Designing an antibody Fv against the strand surface of CyaY

The binder covers a patch of β-strands and their connecting loops, rich in polar and charged side chains, on the iron-sulfur cluster assembly protein CyaY from Mannheimia succiniciproducens. Every structure and outcome here is a computed prediction, with nothing measured.

Target sequence: MNIAEFHQNIDQIWDSIEEQLENQDIDADCERQGAVFTITFENRTQIVINKQEPLLELWLASKLGGFHFSYKNGDWLNYEGKRFWDCLAQACAAHGEEVSFA

Starting design: VH: QVQLQESGPGLVKPSQTLSLTCSFSGFSLTTSNSAIGWIRQPSGKGLEWLAHILGSGRIDYNPSLKSRLTISKDTSKNQVSLKITSVTAADTAVYFCARNNLVINGLDSWGQGTLVTVSS VL: DIQMTQSTSSLSASVGDRVTITCRASQSISGDLNWYQQKPGKAVKLLIYWAKNLYSGVPSRFSGSGSGTDYTLTISSLQQEDFATYFCQQTKGKAFTFGQGTKLEIK

Predicted starting complex, target first:
């Protein structure tokens, strides 16, 4: 995965997050600033998702801690082989919003 | 490094308005997933949360004090202000400002506090 | 309003002791609980967030546990620098509320 593919893939993930939160009527606001995507929930807590370009990694910070994902065979997987989308759903639930990601 | 410092009048007469300022550095209120909160502690007593303000402008007040509190921000100066109207002796306390880290939902950096005494 | 109770206001212990401080919520807070350390003349420090997560830079002798309404802070081997007042705080509600504090004193 080159740097251009890295950004394009993660930008598509960010677009998908916004779409799926809206389609499920989740009370959360999304904001993009450079390499950082922030989800703010009604209870004012936040999930932070960022691009780590030097490592070609996608990072997720939430109430549950920090997770780092690498692109492997069509999926973003962490050290333990957990999928980004599953970890994001668990983080949203910990922040008070039940959401299913495809 | 994150630093916060409270500034206040020291002495306020009953029925007057108490004004406090929190000056902070080492983070931006609008770009760092942070809010500024105010907490007070009467002498020999516990901690009481008063209010906080997010970079977005979202505000929450302690509901028991809400009618007397106003919190505001000046992001160009890295300052947050708190006003408490109609003060009584019960408002005598050390007043702290602190950063709420909105990811962990924790007050992870506190000022040293400023004593405010309400006395005639 | 969610009220937090620390039933022990003062506790005496010696260096090397295992110390447990308790905190009870008036209703279930689902682990939305923080622990803080306060020393005279010092800034308050966050120790534990979300009941069991150790904040960055806090020594591993500190740990948190509990669920529902009952929570504990444990210091596994007390050090000289740990003599302080400890507060719990709930973060479930709109209004944050603190326990009354537990002062840990040298025996």
């Amino acid at each position: 995965m080159n740097i251009a593919e890295f950004h394009q893939n993660i930008d598509q993930i960010w677009d998908s997050i916004e779409e799926q939160l809206e389609n499920q009527d989740i009370d959360a606001d999304c904001e993009r600033q450079g390499a950082v995507f922030t989800i703010t929930f009604e209870n004012r807590t936040q999930i932070v998702i960022n691009k780590q370009e030097p490592l070609l990694e996608l990072w997720l910070a939430s109430k549950l801690g920090g997770f780092h994902f690498s692109y492997k065979n069509g999926d973003w997987l962490n050290y333990e082989g957990k999928r980004f989308w599953d970890c994001l759903a668990q983080a949203c639930a910990a922040h008070g919003e039940e959401v299913s990601f495809a | 490094q994150v630093q916060l410092q409270e500034s206040g009048p020291g002495l306020v007469k009953p029925s007057q308005t108490l004004s406090l300022t929190c000056s902070f550095s080492g983070f931006s209120l609008t770009t760092s997933n942070s809010a500024i909160g105010w907490i007070r502690q009467p002498s020999g007593k516990g901690l009481e949360w008063l209010a906080h303000i997010l970079g977005s402008g979202r505000i929450d007040y302690n509901p028991s004090l809400k009618s007397r509190l106003t919190i505001s921000k000046d992001t160009s100066k890295n300052q947050v202000s708190l006003k408490i109207t109609s003060v009584t002796a019960a408002d005598t306390a050390v007043y702290f400002c602190a950063r709420n880290n909105l990811v962990i939902n924790g007050l992870d950096s506190w000022g040293q506090g400023t004593l405010v005494t309400v006395s005639s | 309003d969610i009220q937090m109770t620390q039933s022990t206001s003062s506790l005496s212990a010696s260096v090397g002791d295992r110390v447990t401080i308790t905190c009870r919520a008036s209703q279930s807070i689902s682990g939305d609980l923080n622990w803080y350390q306060q020393k005279p003349g010092k800034a308050v420090k966050l120790l534990i967030y979300w009941a069991k997560n150790l904040y960055s830079g806090v020594p591993s002798r500190f740990s948190g546990s509990g669920s529902g309404t009952d929570y504990t802070l444990t210091i596994s081997s007390l050090q000289q620098e740990d003599f302080a007042t400890y507060f719990c705080q709930q973060t479930k509600g709109k209004a944050f509320t603190f326990g009354q504090g537990t002062k840990l004193e040298i025996k």

Binder residues are marked VH or VL, and numbering runs sequentially along each chain. In the starting model, the VH loops gather around target Arg44, Thr45 and Gln46, while VL Asp32 and VL Trp50 meet target Lys63. Each variant is made from, and compared with, the working design, meaning the best so far. Edits carry forward only when the variant ranks better.

What happens with VH Val103→Ser / VL Trp50→Glu?

Result: The variant ranks worse. VH Val103 rests against target Ala61 and Ser62, and VL Trp50 against target Lys63, but the edited binder cannot be placed reliably. Both edits remove nonpolar surface, which may cost more than a negative charge near the lysine returns. Their effects cannot be separated.

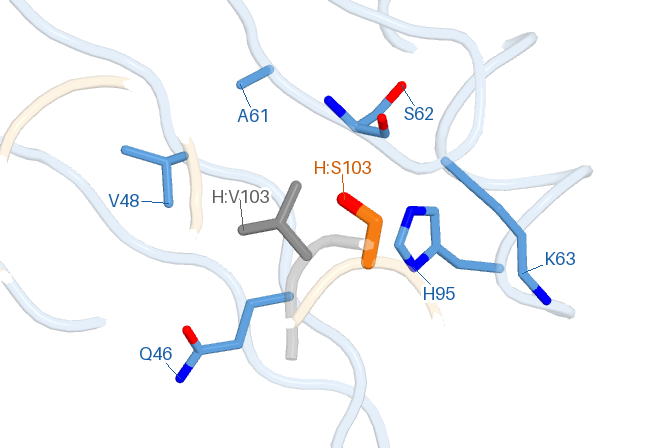
VH Val103→Ser is shown near target Ala61, Ser62 and Lys63, with the old side chain gray, the new one orange and target residues blue. The close-ups each come from a single predicted structure, whose polar contacts are dashed; the description keeps to bonds found in a majority of the models.

How does VL Ser30→Asn fare?

Result: It ranks better and joins the working design. The serine has no steady contact, whereas the asparagine hydrogen-bonds through its backbone to target Lys63. Elsewhere, hydrogen bonds form from the VH Ser32 backbone to target Gln46 and from VH Asn105 to the target Asn43 backbone, and VH Arg58 settles against target Glu42. VH Leu102 loses its backbone bond to target Gln46, and VH Val103 leaves target Ser62. The benefit may come from this wider adjustment.

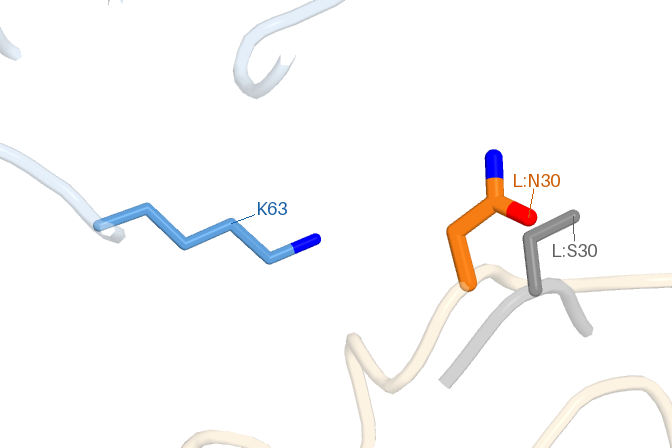
VL Ser30→Asn appears beside target Lys63.

What does VH Asp60→Leu do?

Result: The ranking is far worse. The aspartate, in CDR-H2, forms a salt bridge with target Arg44, and with leucine there is no dependable pose. Leucine is roughly similar in size but uncharged, so the arginine probably loses an important electrostatic partner.

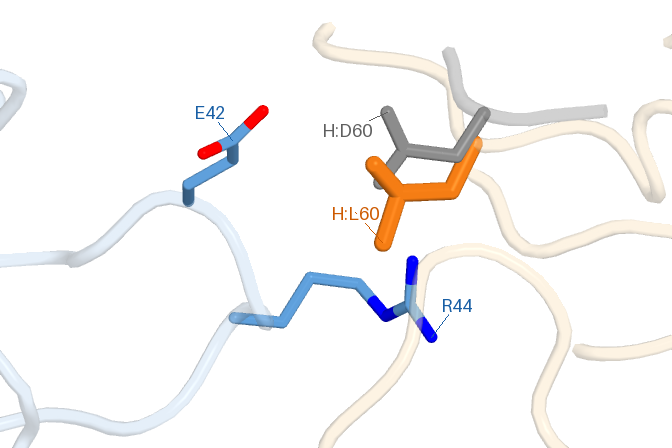
VH Asp60→Leu is laid onto the earlier pose, near target Glu42 and Arg44.

How does VH Leu54→Val compare?

Result: This variant ranks far worse. The leucine lies against target Arg44, while the valine variant has no clear placement. Valine is also nonpolar but is shorter and branches nearer the backbone, suggesting that reach and shape matter here.

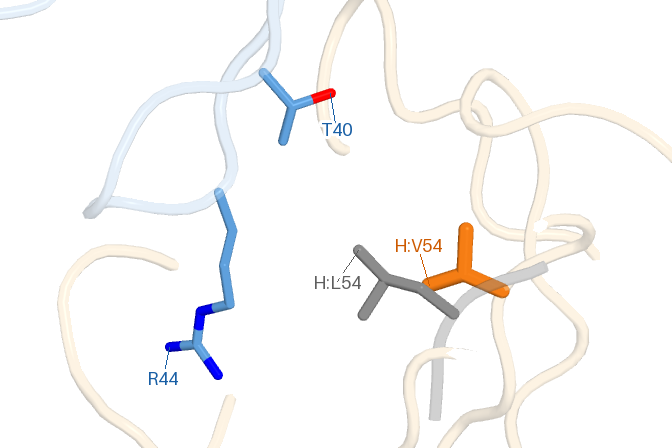
VH Leu54→Val is drawn with target Thr40 and Arg44.

What follows from VH Leu102→Phe?

Result: It ranks far worse. This CDR-H3 leucine fits against target Arg44 and Gln46. A larger, rigid ring may not suit that space, though the new pose is too uncertain to show a particular clash.

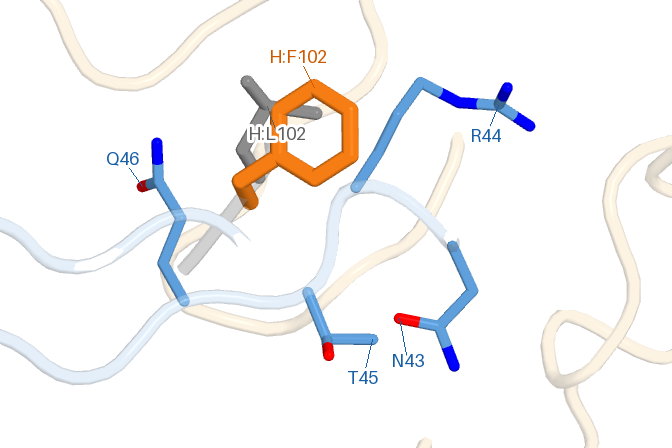
VH Leu102→Phe is superimposed on the earlier pose, beside target Arg44, Thr45 and Gln46.

What about VH Asn105→His?

Result: The design ranks far worse. The asparagine hydrogen-bonds to the backbone of target Asn43 and sits against target Thr45, and histidine leaves the binder without a trustworthy placement. Histidine can form hydrogen bonds too, but its ring may not reproduce the amide's geometry.

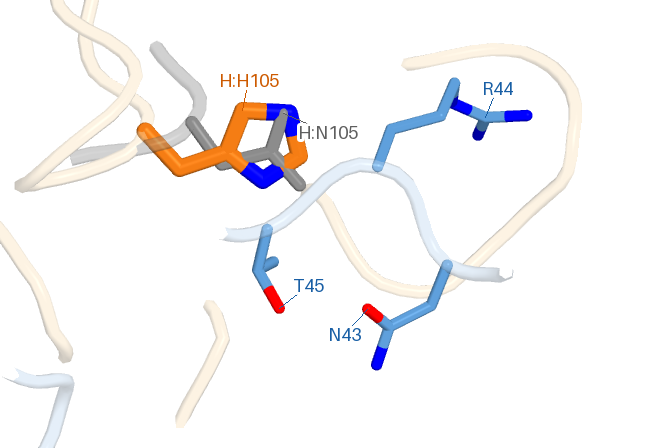
VH Asn105→His is shown with target Asn43, Arg44 and Thr45.

Where does VH Ser32→Val rank?

Result: It ranks better, and the valine is kept. This CDR-H1 position retains its backbone hydrogen bond to target Gln46 and now also presses against target Glu31 and Thr38. Valine's methyl groups plausibly cover the carbon portions of those side chains, since even polar residues offer nonpolar surface.

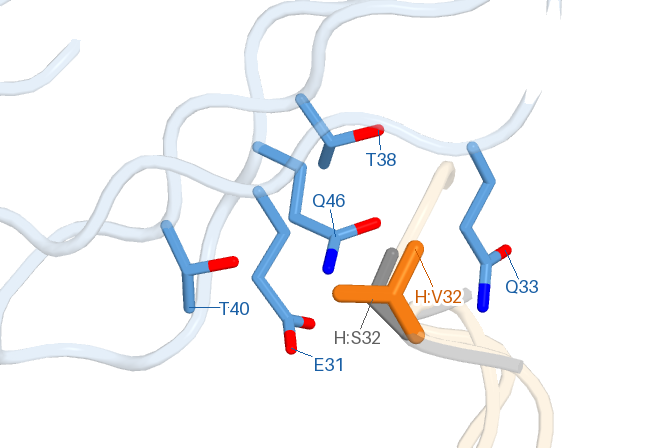
VH Ser32→Val appears among target Glu31, Thr38 and Gln46.

What is the effect of VH Val32→Pro / VH Asn33→Asp?

Result: The pair ranks far worse. Proline preserves the valine's contacts, but the hydrogen bond from VH Asn33 to target Gln46 fades to a marginal touch. Aspartate lacks the amide's hydrogen-bond donor and adds a charge, making it the likelier cause, although proline could also strain the loop.

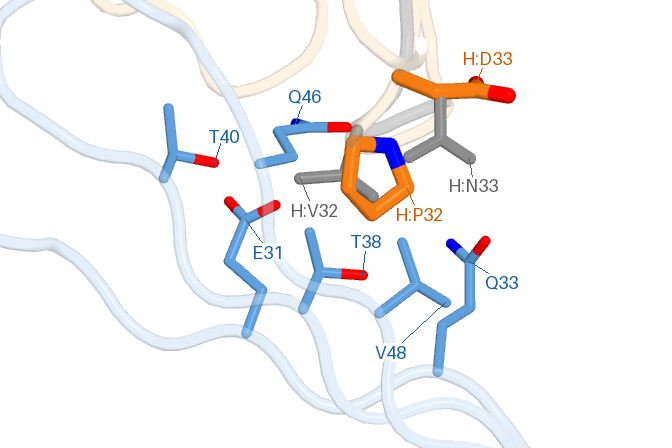
VH Val32→Pro / VH Asn33→Asp is drawn with target Glu31, Thr38, Gln46 and Val48.

How does VH Asp60→Arg turn out?

Result: It ranks far worse. The salt-bridge partner of target Arg44 becomes a like charge, and no convincing pose emerges. Together with the leucine variant, this suggests that the position needs its negative charge.

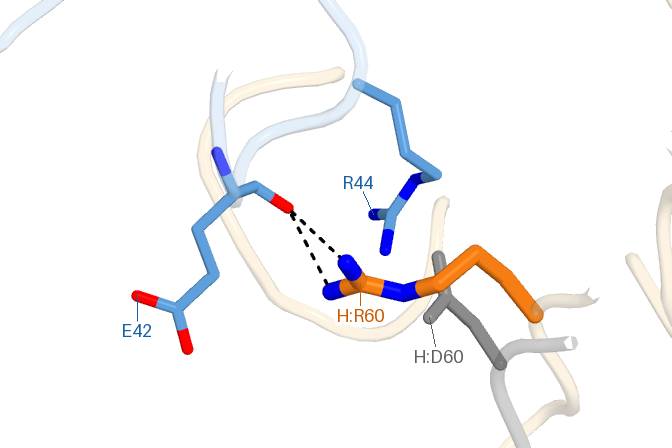
VH Asp60→Arg is shown near target Glu42 and Arg44.

What comes of VH Thr31→Asn / VH Val103→Leu?

Result: The variant ranks better, so both edits carry forward. VH position 31 makes no lasting target contact before or after. At VH position 103, valine grazes target Gln46, and leucine grazes target Gln46 and Val48. These contacts do not explain the gain, and neither edit can be credited alone.

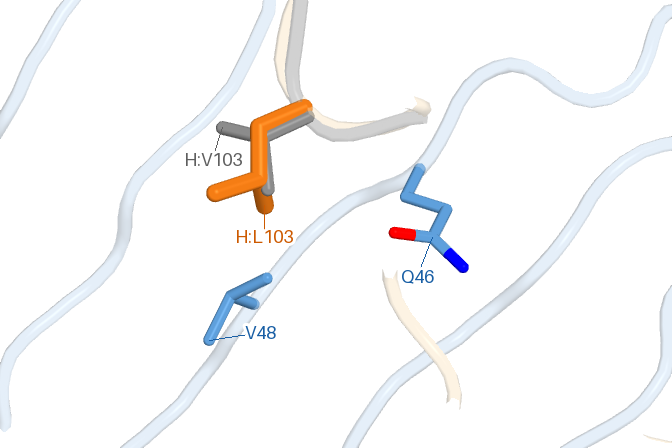
VH Val103→Leu appears beside target Gln46 and Val48.

How does VH Asn33→Asp / VL Lys94→Thr fare?

Result: This combination ranks far worse. VH position 33 again loses its hydrogen bond to target Gln46. At VL position 94, threonine keeps the backbone bond to target Arg44 but trades lysine's packing and salt bridge with target Glu42 for a hydrogen bond to that residue's backbone. VH Leu102 gains contact with target Arg44. Both variants containing VH Asp33 do badly, which casts suspicion on it without isolating it.

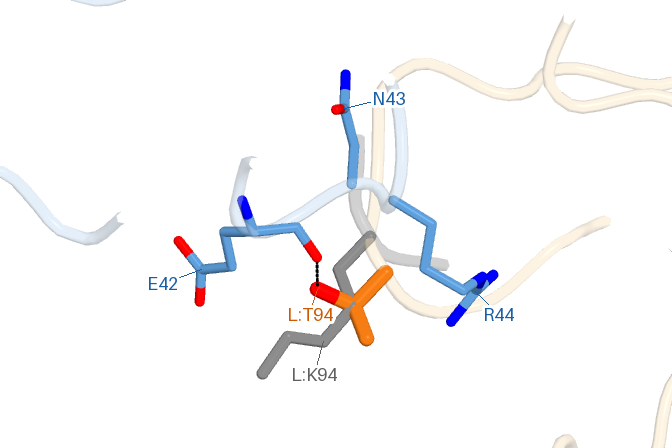
VL Lys94→Thr is drawn with target Glu42, Asn43 and Arg44.

What happens with VH Leu54→Ser?

Result: The ranking is far worse. Leucine's contact with target Arg44 disappears, and serine finds no steady replacement. VH His52 also loses its packing against the arginine, while VH Asp60 gains some. As with valine, a shorter side chain seems unable to do the leucine's job.

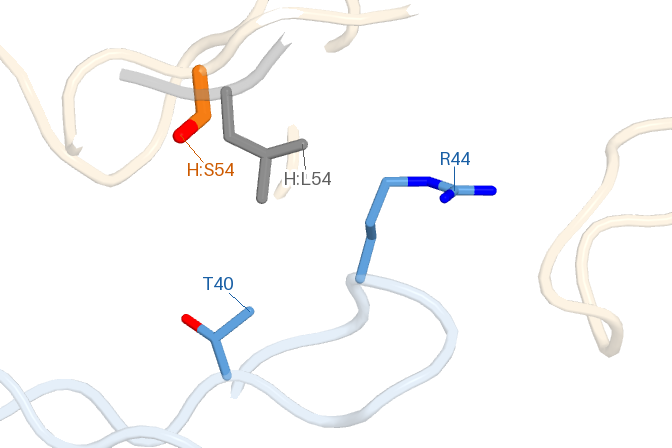
VH Leu54→Ser is shown beside target Thr40 and Arg44.

What does VH His52→Ser do?

Result: It ranks about the same, and the working design keeps histidine. The ring lies against target Arg44, which serine only brushes, while VH Val32 picks up contact with target Gln33. Either the ring contributes little or the new contact offsets its loss.

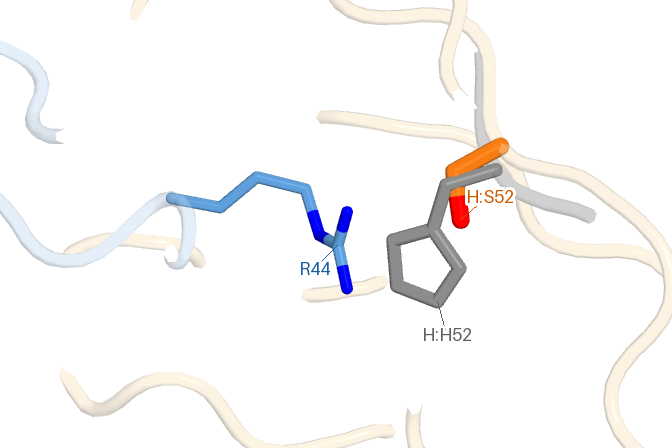
VH His52→Ser appears next to target Arg44.

Where does VL Gly93→Tyr / VL Lys94→Asn rank?

Result: It ranks far worse. In CDR-L3, the glycine skims target Asn43 and Arg44, while the lysine pairs with target Glu42 and bonds through its backbone to target Arg44. The variant cannot be positioned with confidence. Added bulk, lost positive charge or both could be responsible.

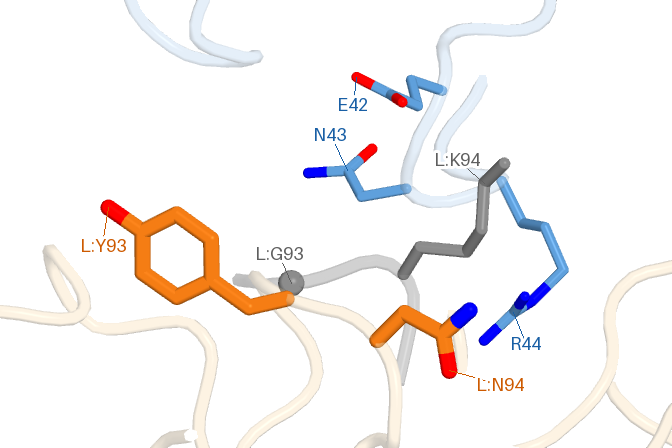
VL Gly93→Tyr / VL Lys94→Asn is laid onto the earlier pose, near target Glu42, Asn43 and Arg44.

How does VH Leu102→Ile compare?

Result: The variant ranks far worse. Leucine rests on target Gln46 in the working design, and isoleucine yields no reliable pose. The two have the same size but branch differently, so this and the phenylalanine variant point to a need for leucine's particular shape.

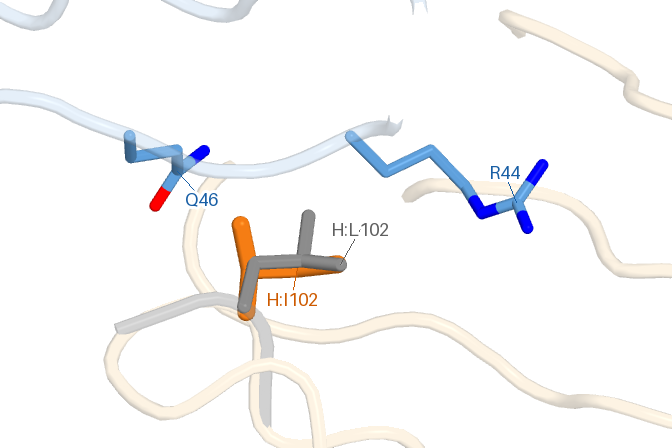
VH Leu102→Ile is superimposed on the earlier pose, with target Arg44 and Gln46.

What about VL Gly93→Asp?

Result: It ranks far worse. Glycine makes only glancing contact with target Asn43 and Arg44, yet the placement becomes uncertain with aspartate. There may be no room for a side chain, or the loop may need backbone angles that favor glycine. Either reading also fits the variant containing tyrosine.

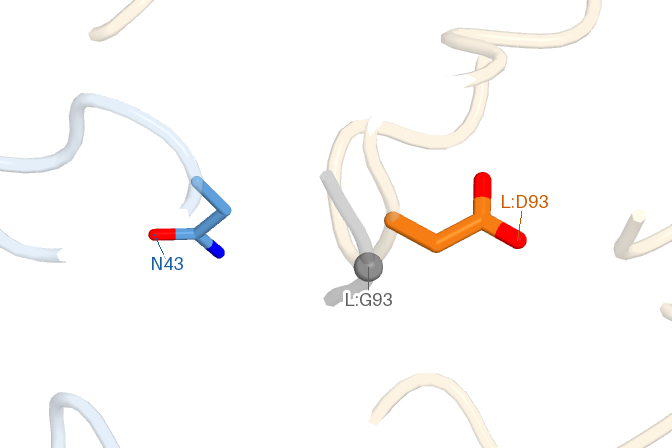
VL Gly93→Asp is drawn beside target Asn43.

What follows from VH Asn100→Trp?

Result: The design ranks far worse. Asparagine hardly reaches target Arg44, whereas tryptophan lies against it, as VH Arg58 now does. However, VH Leu54 loses its packing on that arginine, and VH Asn105 and VL Lys92 lose their hydrogen bonds to target Asn43. The large ring appears to make its contact by displacing more useful ones.

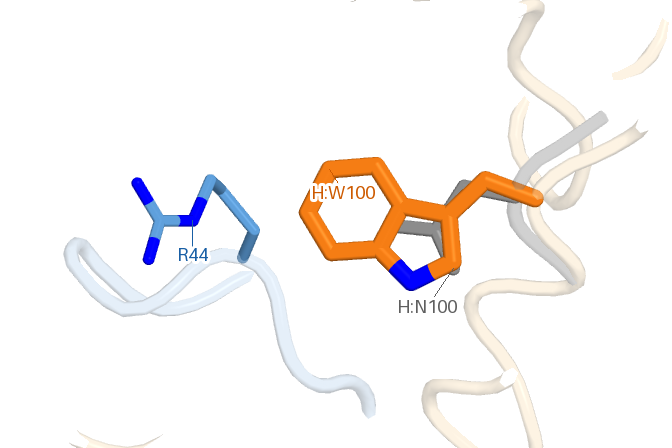
VH Asn100→Trp is shown with target Arg44.

What is the effect of VL Phe96→Val?

Result: It ranks better and is kept. Phenylalanine presses against target Arg44, valine scarcely touches it, and VH Val32 gains contact with target Gln33. Less bulk may let the interface settle more comfortably. The same Gln33 contact appears with VH His52→Ser without improvement, however, so the contacts do not fully explain the outcome.

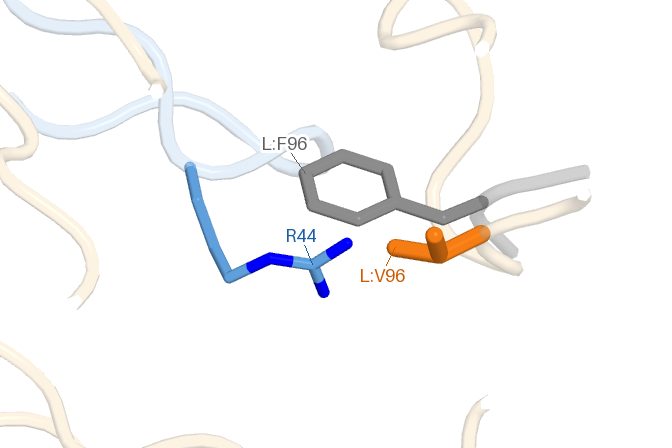
VL Phe96→Val appears beside target Arg44.

The best design overall carries VH Thr31→Asn / VH Ser32→Val / VH Val103→Leu / VL Ser30→Asn / VL Phe96→Val. It ranks far better than the start, and its interface is predicted with confidence.

Final design: VH: QVQLQESGPGLVKPSQTLSLTCSFSGFSLTNVNSAIGWIRQPSGKGLEWLAHILGSGRIDYNPSLKSRLTISKDTSKNQVSLKITSVTAADTAVYFCARNNLLINGLDSWGQGTLVTVSS VL: DIQMTQSTSSLSASVGDRVTITCRASQSINGDLNWYQQKPGKAVKLLIYWAKNLYSGVPSRFSGSGSGTDYTLTISSLQQEDFATYFCQQTKGKAVTFGQGTKLEIK

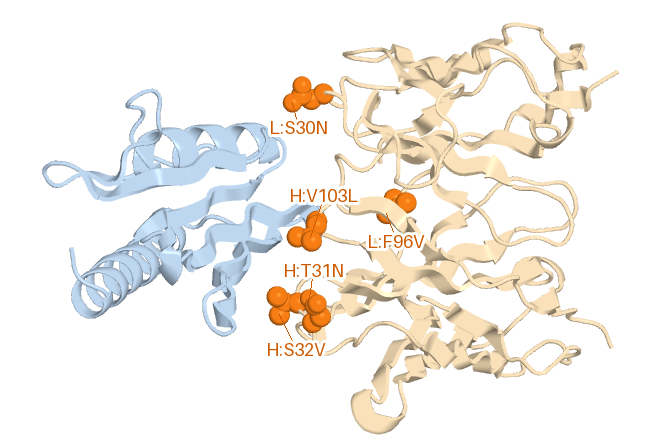
The whole final complex shows the target in pale blue, the binder in pale orange and the side chains that differ from the start as orange spheres.

The predictions favor a binder built around target Arg44, with a negative charge at VH Asp60 and the nonpolar reach of VH Leu54. Nearby rings seem less important, since VH position 52 tolerates serine and VL position 96 does better with valine. Along the target strands, they favor leucine at VH position 102 and, less certainly, the amide of VH Asn33 against target Gln46, with the compact, nonpolar VH Val32 covering target Glu31, Gln33 and Thr38.

In the final model, the target's Glu42 and Asn43 loop is held by the amide of VH Asn105, the backbone of VL Lys92 and the long, positive side chains of VH Arg58 and VL Lys94. Target Lys63 meets the charge of VL Asp32, the ring of VL Trp50 and the backbone of VL Asn30.

The predictions disfavor removing or reversing the charge at VH position 60, shortening VH Leu54, reshaping VH Leu102, and adding bulk at VH Asn100, VH Asn105 or VL Gly93. They reward keeping that close-fitting center while making modest edits around it.